A minibinder against a thioredoxin family protein

The target is a thioredoxin family protein from Cellvibrionales bacterium.

Target sequence: MTNSRHLVLYSRQDCHLCDQAQALIEQVIAGSDWQLEKVDIDSDPQLTELYRFTIPVLARIHSASAEATTLNWPFPPSRIKDLLTD

Starting design: PLLKTKTITFDGETFTVIAEPRVKDGLPALDLNLFSKSGIIFVFLSDKESKVWRLNKNMPLWEFAREDAEKSPEAKRLFAIAEKALKAVQQ

The predicted pose of the binder on its target:
């Protein structure tokens, strides 16, 4: 049974905004039960089509509904914290 | 909501300011995101609170509330930059 405290950062290689986003998210969730997975959108043509103009995108995927709540960059710490709140 | 983008300079450092209005706990609020070569300043403003964060390469993210400006030169500086950014986006 997987833990539902799981975030996905849709990103791309050689993307300085994505690197800034990763650093920010990791510091906001440090010491918590939240986990961050980076997904390279170029690994899947459907992800490339969805996100190529909007990366980085931070997503919380709600396990019960398969729906995601997403934030587009920039996402300040206060918005990230709101995303983590039920 | 429509984003507003402005440029400001503070002590020789140039910031691109992106303003994003929002609603927090049923009340109006404002995010200001300030981008420079050295990093990012995040600003959250509402009637009830003001917060700033600075994200630099190789430094911890730190959060300051308005009252920290009375005791911390770093906080005082960040809130001064935030005030200049706010004035710029209100024009």
């Amino acid at each position: 049974m997987t833990n539902s405290r799981h975030l996905v950062l849709y990103s791309r290689q050689d993307c300085h905004l994505c690197d800034q986003a990763q650093a920010l998210i990791e510091q906001v969730i440090a010491g918590s039960d939240w986990q961050l997975e980076k997904v390279d959108i170029d690994s899947d043509p459907q992800l490339t089509e969805l996100y190529r103009f909007t990366i980085p995108v931070l997503a919380r995927i709600h396990s019960a509904s398969a729906e995601a709540t997403t934030l587009n960059w920039p996402f300040p710490p206060s918005r990230i914290k709101d995303l983590l709140t039920d | 909501p429509l984003l507003k983008t402005k440029t400001i300079t503070f002590d020789g450092e140039t910031f691109t300011v992106i303003a994003e209005p929002r609603v927090k706990d049923g009340l109006p609020a404002l995010d200001l995101n300030l981008f420079s070569k050295s990093g990012i300043i995040f600003v959250f403003l509402s009637d009830k609170e003001s917060k700033v964060w600075r994200l630099n390469k190789n430094m911890p993210l730190w959060e300051f509330a308005r009252e920290d400006a009375e005791k911390s030169p770093e906080a005082k500086r960040l809130f001064a930059i935030a005030e200049k950014a706010l004035k710029a986006v209100q024009q």

Everything reported here, structures and outcomes alike, is computed: a structure prediction model scores each interface and that score settles each comparison, with no laboratory measurement behind it.

The first variant combines three replacements, F35Y + I40L + E63K, on the starting design, which serves as the first incumbent. In the binder, F35 on strand 3 lies against the target's P74, I40 on strand 4 lies against W73, and E63 on strand 6 forms a salt bridge with K81. The variant is predicted to bind far worse, so the starting design remains the incumbent. The model no longer places the binder reliably enough for the new contacts to be read. One likely contributor is E63K, which would set a positive charge near the target's own lysine, but the three replacements cannot be separated.

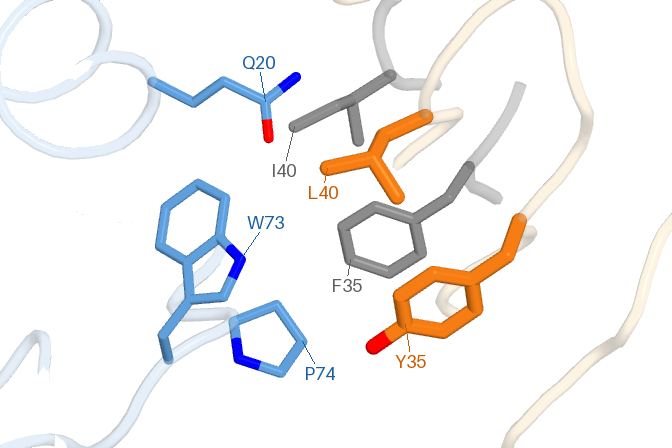
Close-up of F35Y and I40L, with the old side chains in gray, the new ones in orange and the target's Q20, W73 and P74 in blue. In every panel, a dashed line is a polar contact in that particular model; the discussion ignores those that don't recur across predictions.

The next variant is a single replacement, E20D. E20 sits on strand 2 of the binder, where its negative charge pairs with the target's R79. The variant is predicted to bind better and becomes the incumbent. D20 keeps the salt bridge with R79, so the listed contacts do not explain the gain. Aspartate carries the same charge on a shorter side chain, and that difference in length may suit this spot.

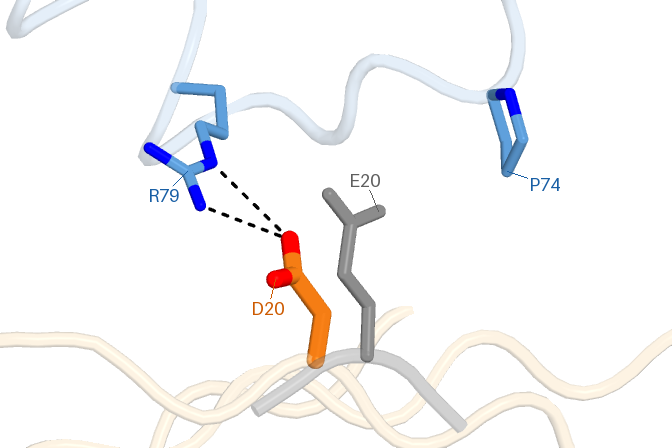
Close-up of E20D, with the target's P74 and R79.

Three replacements follow together: D31I + F35M + W53T. In the incumbent, D31 on strand 3 touches P76 and hydrogen-bonds to S78, F35 rests on W73 and P74, and W53 on strand 5 covers P77. This variant is predicted to bind far worse, and the incumbent stays. The binder now sits differently on the target: I31 lies against S78, M35 has moved to P77, and T53 has no lasting contact. Threonine is much smaller than tryptophan and isoleucine cannot replace the charge of D31, so either change could contribute, but the variant does not say which matters.

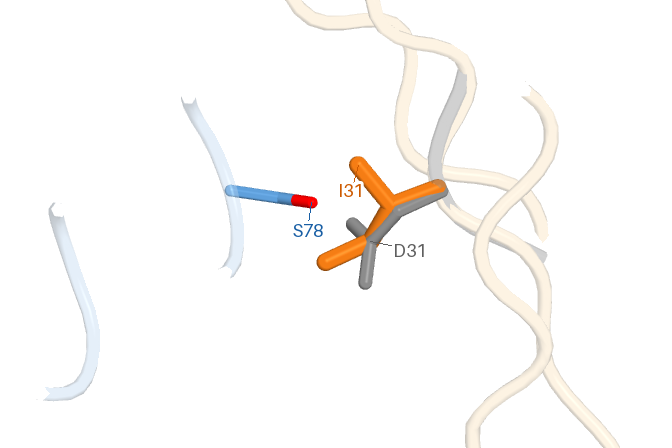
Close-up of D31I, with the old binder laid onto the new pose and the target's S78 drawn.

Another triple variant carries F35L + D47G + P60K. F35 still rests on the target's W73 and P74; D47, in a loop, has no lasting contact with the target; and P60, on strand 6, only grazes Q27. The variant is predicted to bind far better and becomes the incumbent. L35 loses the old contact with W73 and P74, G47 remains clear of the target, and K60 still only grazes Q27. Elsewhere, I18 now rests on P74, and M59 on D19 and Q20. Those new contacts may be part of the gain, but no single replacement can be credited with it.

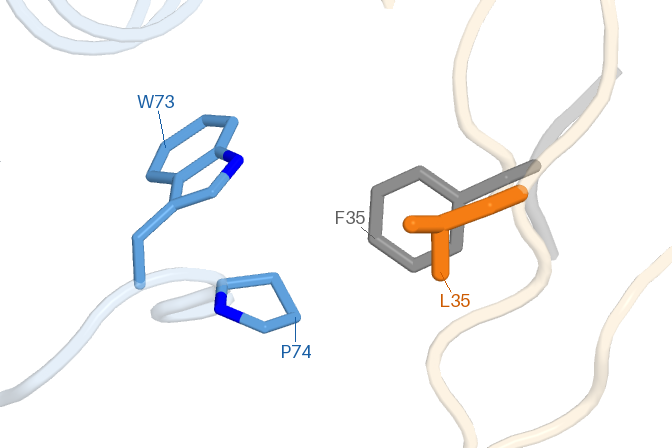
Close-up of F35L, with the target's W73 and P74.

The replacement E63Y is tried alone. E63, near the end of the interface on strand 6, pairs its negative charge with the target's K81. The variant is predicted to bind about as well as the incumbent, which is kept. Y63 makes no lasting contact with the target, and the salt bridge is gone. Since that loss costs nothing noticeable, the charge pair probably adds little to the computed binding.

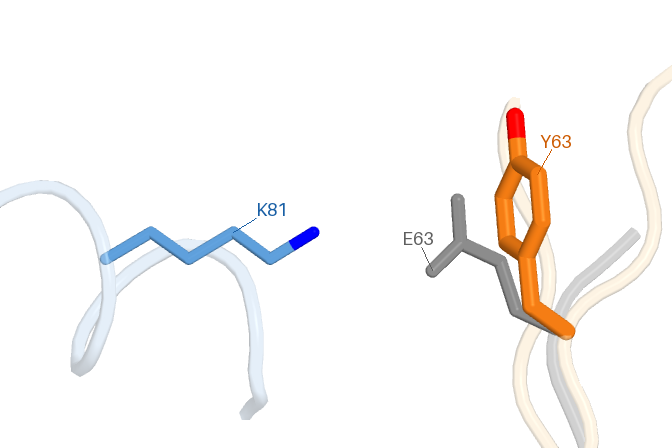
Close-up of E63Y, with the target's K81.

K24R changes one positively charged residue for another. K24 lies on strand 2 and forms a salt bridge with the target's D82. No real change in binding is predicted, and the incumbent is retained. R24 keeps the salt bridge with D82, as its matching charge would suggest. The separate pairing of the binder's E63 with K81 disappears in this model, again without a visible penalty.

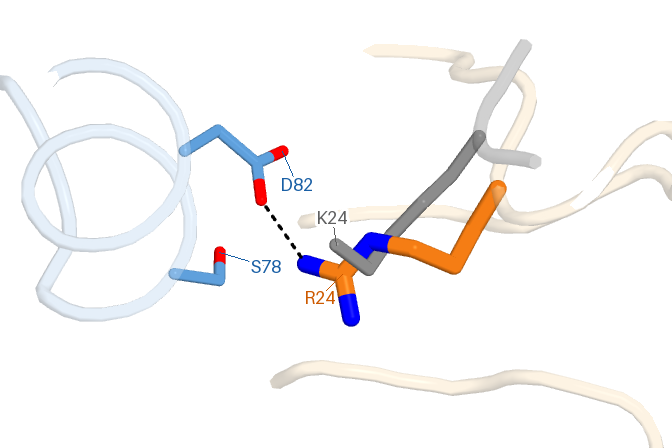
Close-up of K24R, with the target's S78 and D82.

The next variant joins D31G + W53F + L61F. D31 touches P76 and hydrogen-bonds to S78; W53 covers P77; and L61, on strand 6, rests on L24, Q27 and P77 while its backbone hydrogen-bonds to Q27. The variant is predicted to bind far worse, leaving the incumbent in place. The model gives no dependable placement, so there are no new contacts to compare. Glycine removes the whole side chain of D31, while phenylalanine changes the size of both hydrophobic residues; any of these could be responsible.

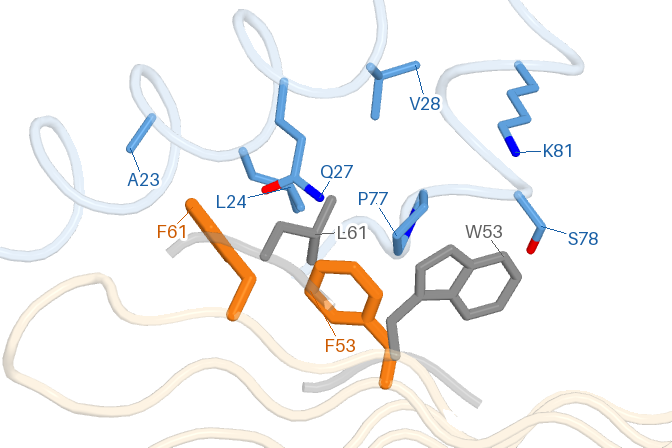
Close-up of L61F and W53F, with target residues including L24, Q27, P77 and K81.

K24Y + F42L + K60R come together in the following variant. K24 pairs with D82, F42 on strand 4 rests on the target's L24, P76 and P77, and K60 only grazes Q27. The variant is predicted to bind worse than the incumbent, which stays. Y24 hardly reaches D82, L42 keeps all the partners of F42, and R60 is no closer to Q27 than before. I40 gains a contact with Q20 and W53 one with P76, while D31 loses its hydrogen bond to S78 and E63 its salt bridge with K81. Tyrosine has no positive charge to offer D82, which may contribute, though the replacements are not tested apart here.

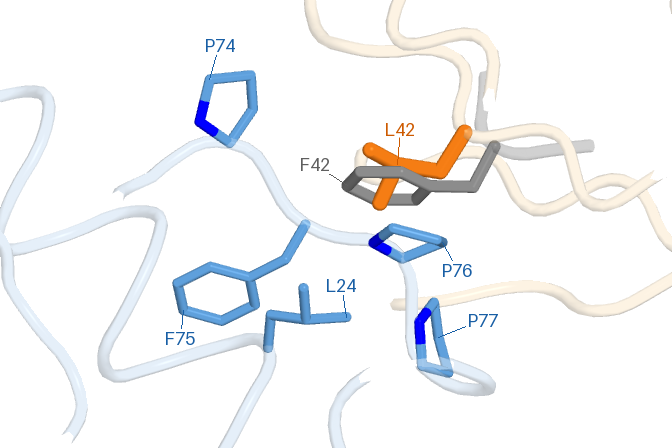
Close-up of F42L, with the target's L24, P74, F75, P76 and P77.

L61I is a subtle replacement, exchanging one hydrophobic side chain for another of the same size but different branching. L61 rests on L24, Q27 and P77, and its backbone hydrogen-bonds to Q27. The variant is predicted to bind worse, so the incumbent is unchanged. I61 keeps every one of those contacts, including the backbone hydrogen bond, so the contacts do not account for the loss. The shape of the side chain may matter at this position.

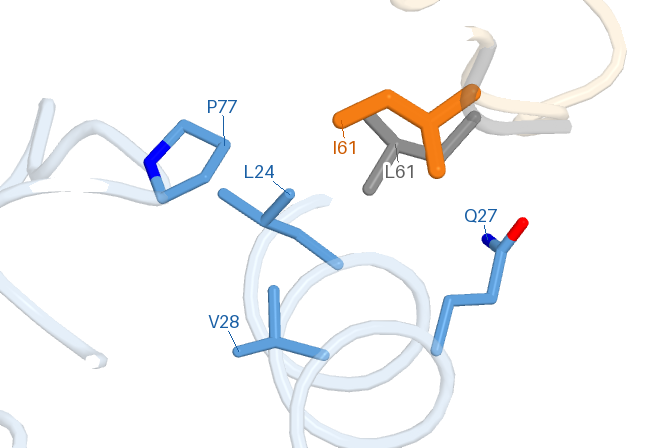
Close-up of L61I, with the target's L24, Q27, V28 and P77.

Three positions change at once in R22D + N33T + F42W. R22, on strand 2, hydrogen-bonds to S78 and forms a salt bridge with D82, although it also lies against R79, whose charge matches its own. N33 on strand 3 touches P74, and F42 covers L24, P76 and P77. This variant is predicted to bind far worse and is not carried forward. D22 now pairs with R79 but sits near the negatively charged D82; T33 still touches P74; and W42 adds W73 to the partners of F42. The backbone of P21 gains a hydrogen bond to R79, while I18 loses P74 and K24 loses its salt bridge with D82. Repulsion between D22 and D82 is a plausible part of the loss, but the other two replacements may share in it.

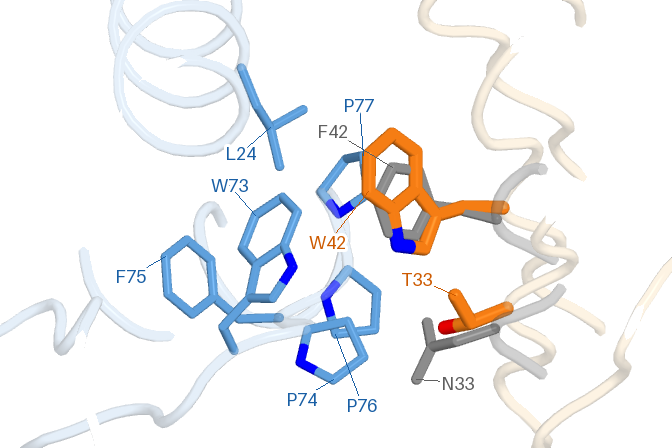
Close-up of F42W and N33T, with target residues including L24, W73, P74, P76 and P77.

R22N is a single replacement at the same strand 2 position, where R22 touches S78, R79 and D82 as described. It is predicted to bind about equally well, and the incumbent is kept. N22 hydrogen-bonds to R79 and D82 and still lies against R79, and the backbone of P21 gains a hydrogen bond to R79. The salt bridges from K24 to D82 and from E63 to K81 are lost. A neutral, polar side chain can apparently serve here, perhaps because it avoids facing R79 with a like charge.

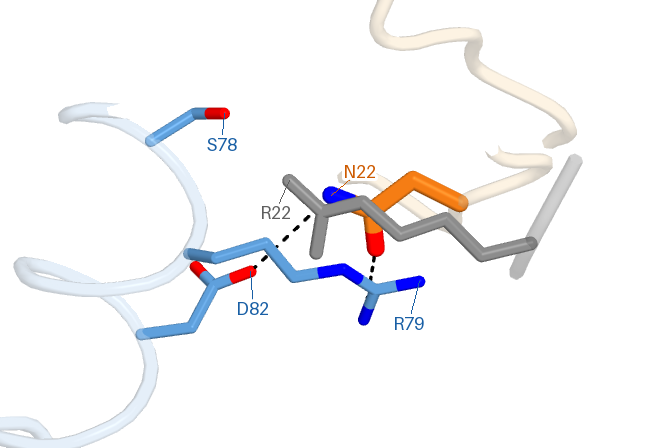
Close-up of R22N, with the target's S78, R79 and D82.

F44Y adds a hydroxyl group to an aromatic side chain. F44 sits on strand 4 and rests on the target's S78. The predicted binding is essentially level with the incumbent's, and the incumbent stays. Y44 keeps the contact with S78, and K24 now also lies against D82. The two aromatic rings are similar in size, which fits the lack of change.

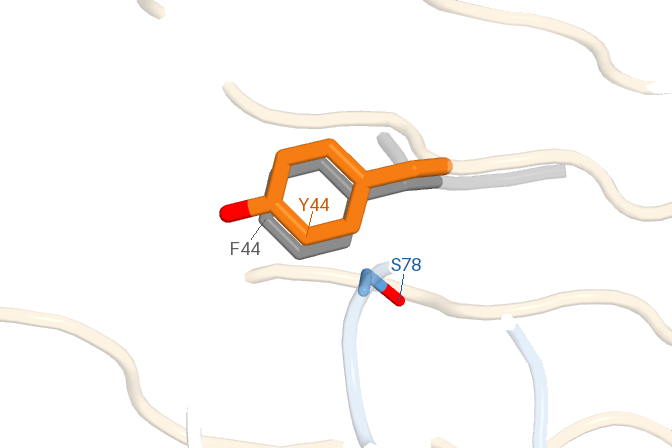
Close-up of F44Y, with the target's S78.

N33S shortens a polar side chain on strand 3. N33 lies against the target's P74. The variant is predicted to bind much as the incumbent does, and it is not carried forward. S33 still touches P74, while R22 loses its hydrogen bond to S78. A small polar residue appears to be enough at this position.

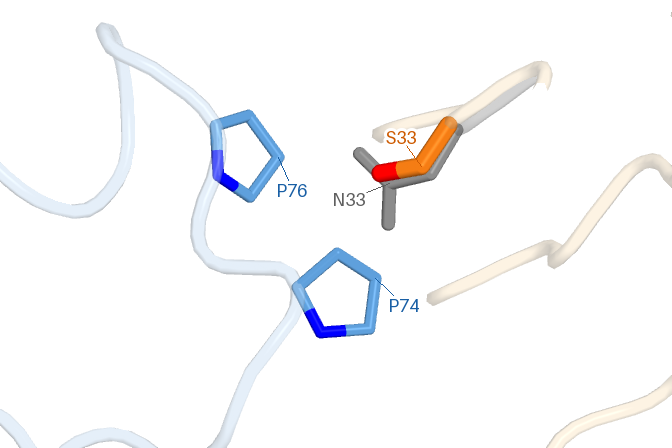
Close-up of N33S, with the target's P74 and P76.

M59L exchanges one flexible hydrophobic residue for a branched one on strand 6. M59 rests on D19, Q20 and A23, and its backbone hydrogen-bonds to Q27. The variant and the incumbent are predicted to bind about equally, so the incumbent remains. L59 preserves all of these contacts, in keeping with the similar size and hydrophobic character of the two side chains.

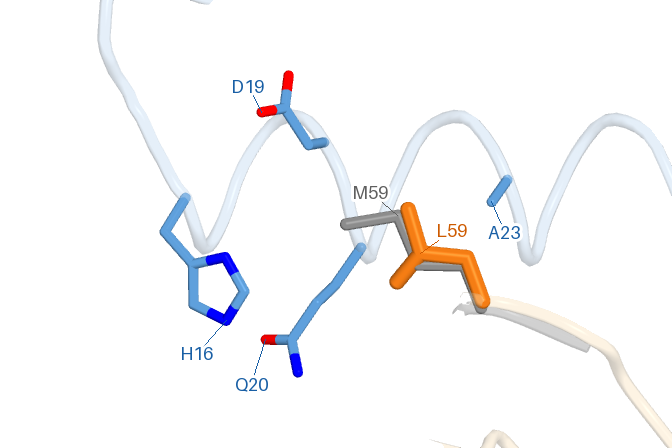
Close-up of M59L, with the target's H16, D19, Q20 and A23.

F15Y falls on strand 2, at a position with no lasting contact with the target. It is predicted to make no appreciable difference, and the incumbent is kept. Y15 does not reach the target either, so a neutral result is unsurprising.

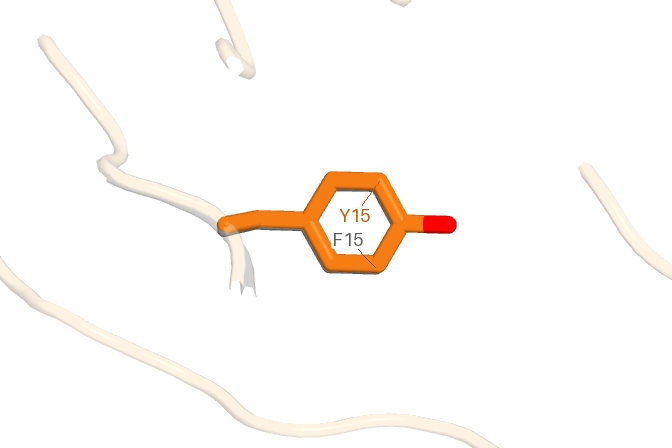
Close-up of F15Y, where no target residue is close enough to be drawn.

F44L returns to strand 4, this time replacing the aromatic ring that rests on S78 with a smaller aliphatic side chain. The variant is predicted to bind about as well as before, and the incumbent stands. L44 only just reaches S78, and D31 loses its hydrogen bond to the same target residue. The contact made by F44 therefore seems to add little on its own.

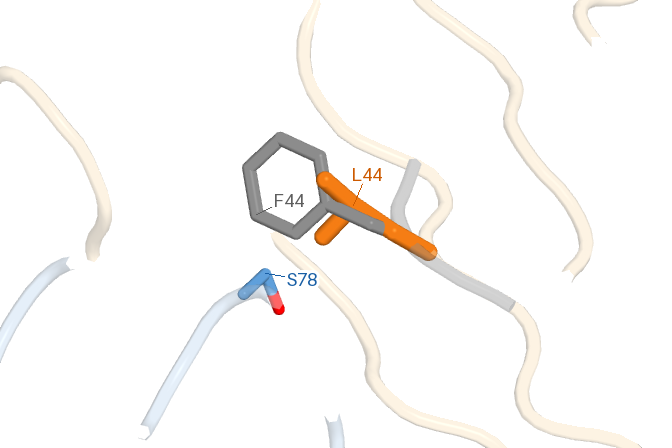
Close-up of F44L, with the target's S78.

W53V is a single replacement on strand 5, where W53 covers the target's P77. It is predicted to bind far worse, and the incumbent is retained. V53 hardly meets P77, and the salt bridge between E63 and K81 is also lost. Because losing that salt bridge does no visible harm in other variants, the likelier cause is the much smaller hydrophobic surface that valine offers P77.

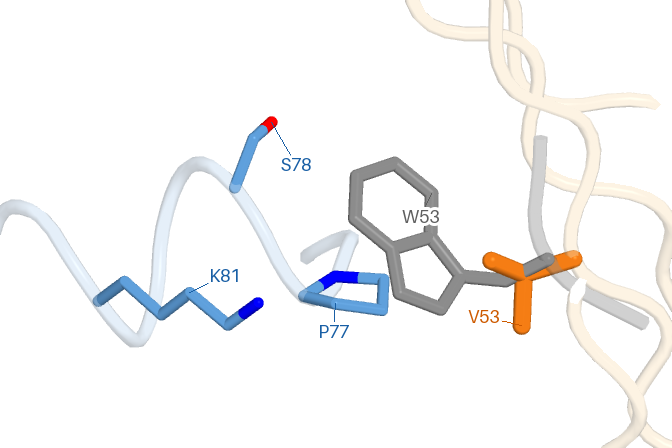
Close-up of W53V, with the target's P77, S78 and K81.

The best design overall is the incumbent that carries E20D + F35L + D47G + P60K, and it is predicted to bind far better than the starting design.

Final design: PLLKTKTITFDGETFTVIADPRVKDGLPALDLNLLSKSGIIFVFLSGKESKVWRLNKNMKLWEFAREDAEKSPEAKRLFAIAEKALKAVQQ

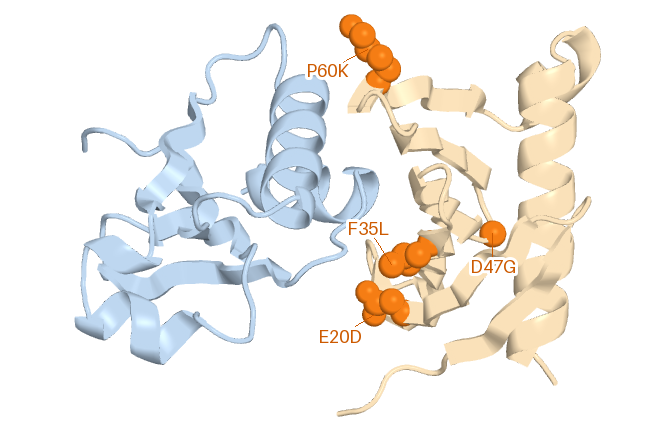
The whole final complex, with the target in pale blue, the binder in pale orange and the side chains that differ from the start shown as orange spheres.

Taken together, the predictions favor a binder with a firm hydrophobic center. The clearest requirement is a large aromatic residue at W53, facing the target's P77: valine alone is far worse, and threonine and phenylalanine appear only in variants that do far worse. L61, against L24, Q27 and P77, is also sensitive, since even isoleucine is worse. F42 covers L24, P76 and P77, and both leucine and tryptophan there appear in losing variants, but always with other changes, so keeping phenylalanine is cautious rather than proven.

Around this center, charge should complement the target. A short acidic residue at D20 suits R79, and a basic residue at K24 suits D82, though the model tolerates losing that second salt bridge in one variant. At R22, neutral asparagine is acceptable; aspartate, near D82, is best avoided, although it was tried only in company. D31 is worth keeping for its contacts with P76 and S78, with the same reservation.

Other positions are more forgiving. N33 accepts serine, M59 accepts leucine, F44 accepts tyrosine or leucine, and E63 can lose its charge, while a positive charge there, facing K81, remains a suspect. L35, G47 and K60 are favored as a set, and which of them matters most is unresolved.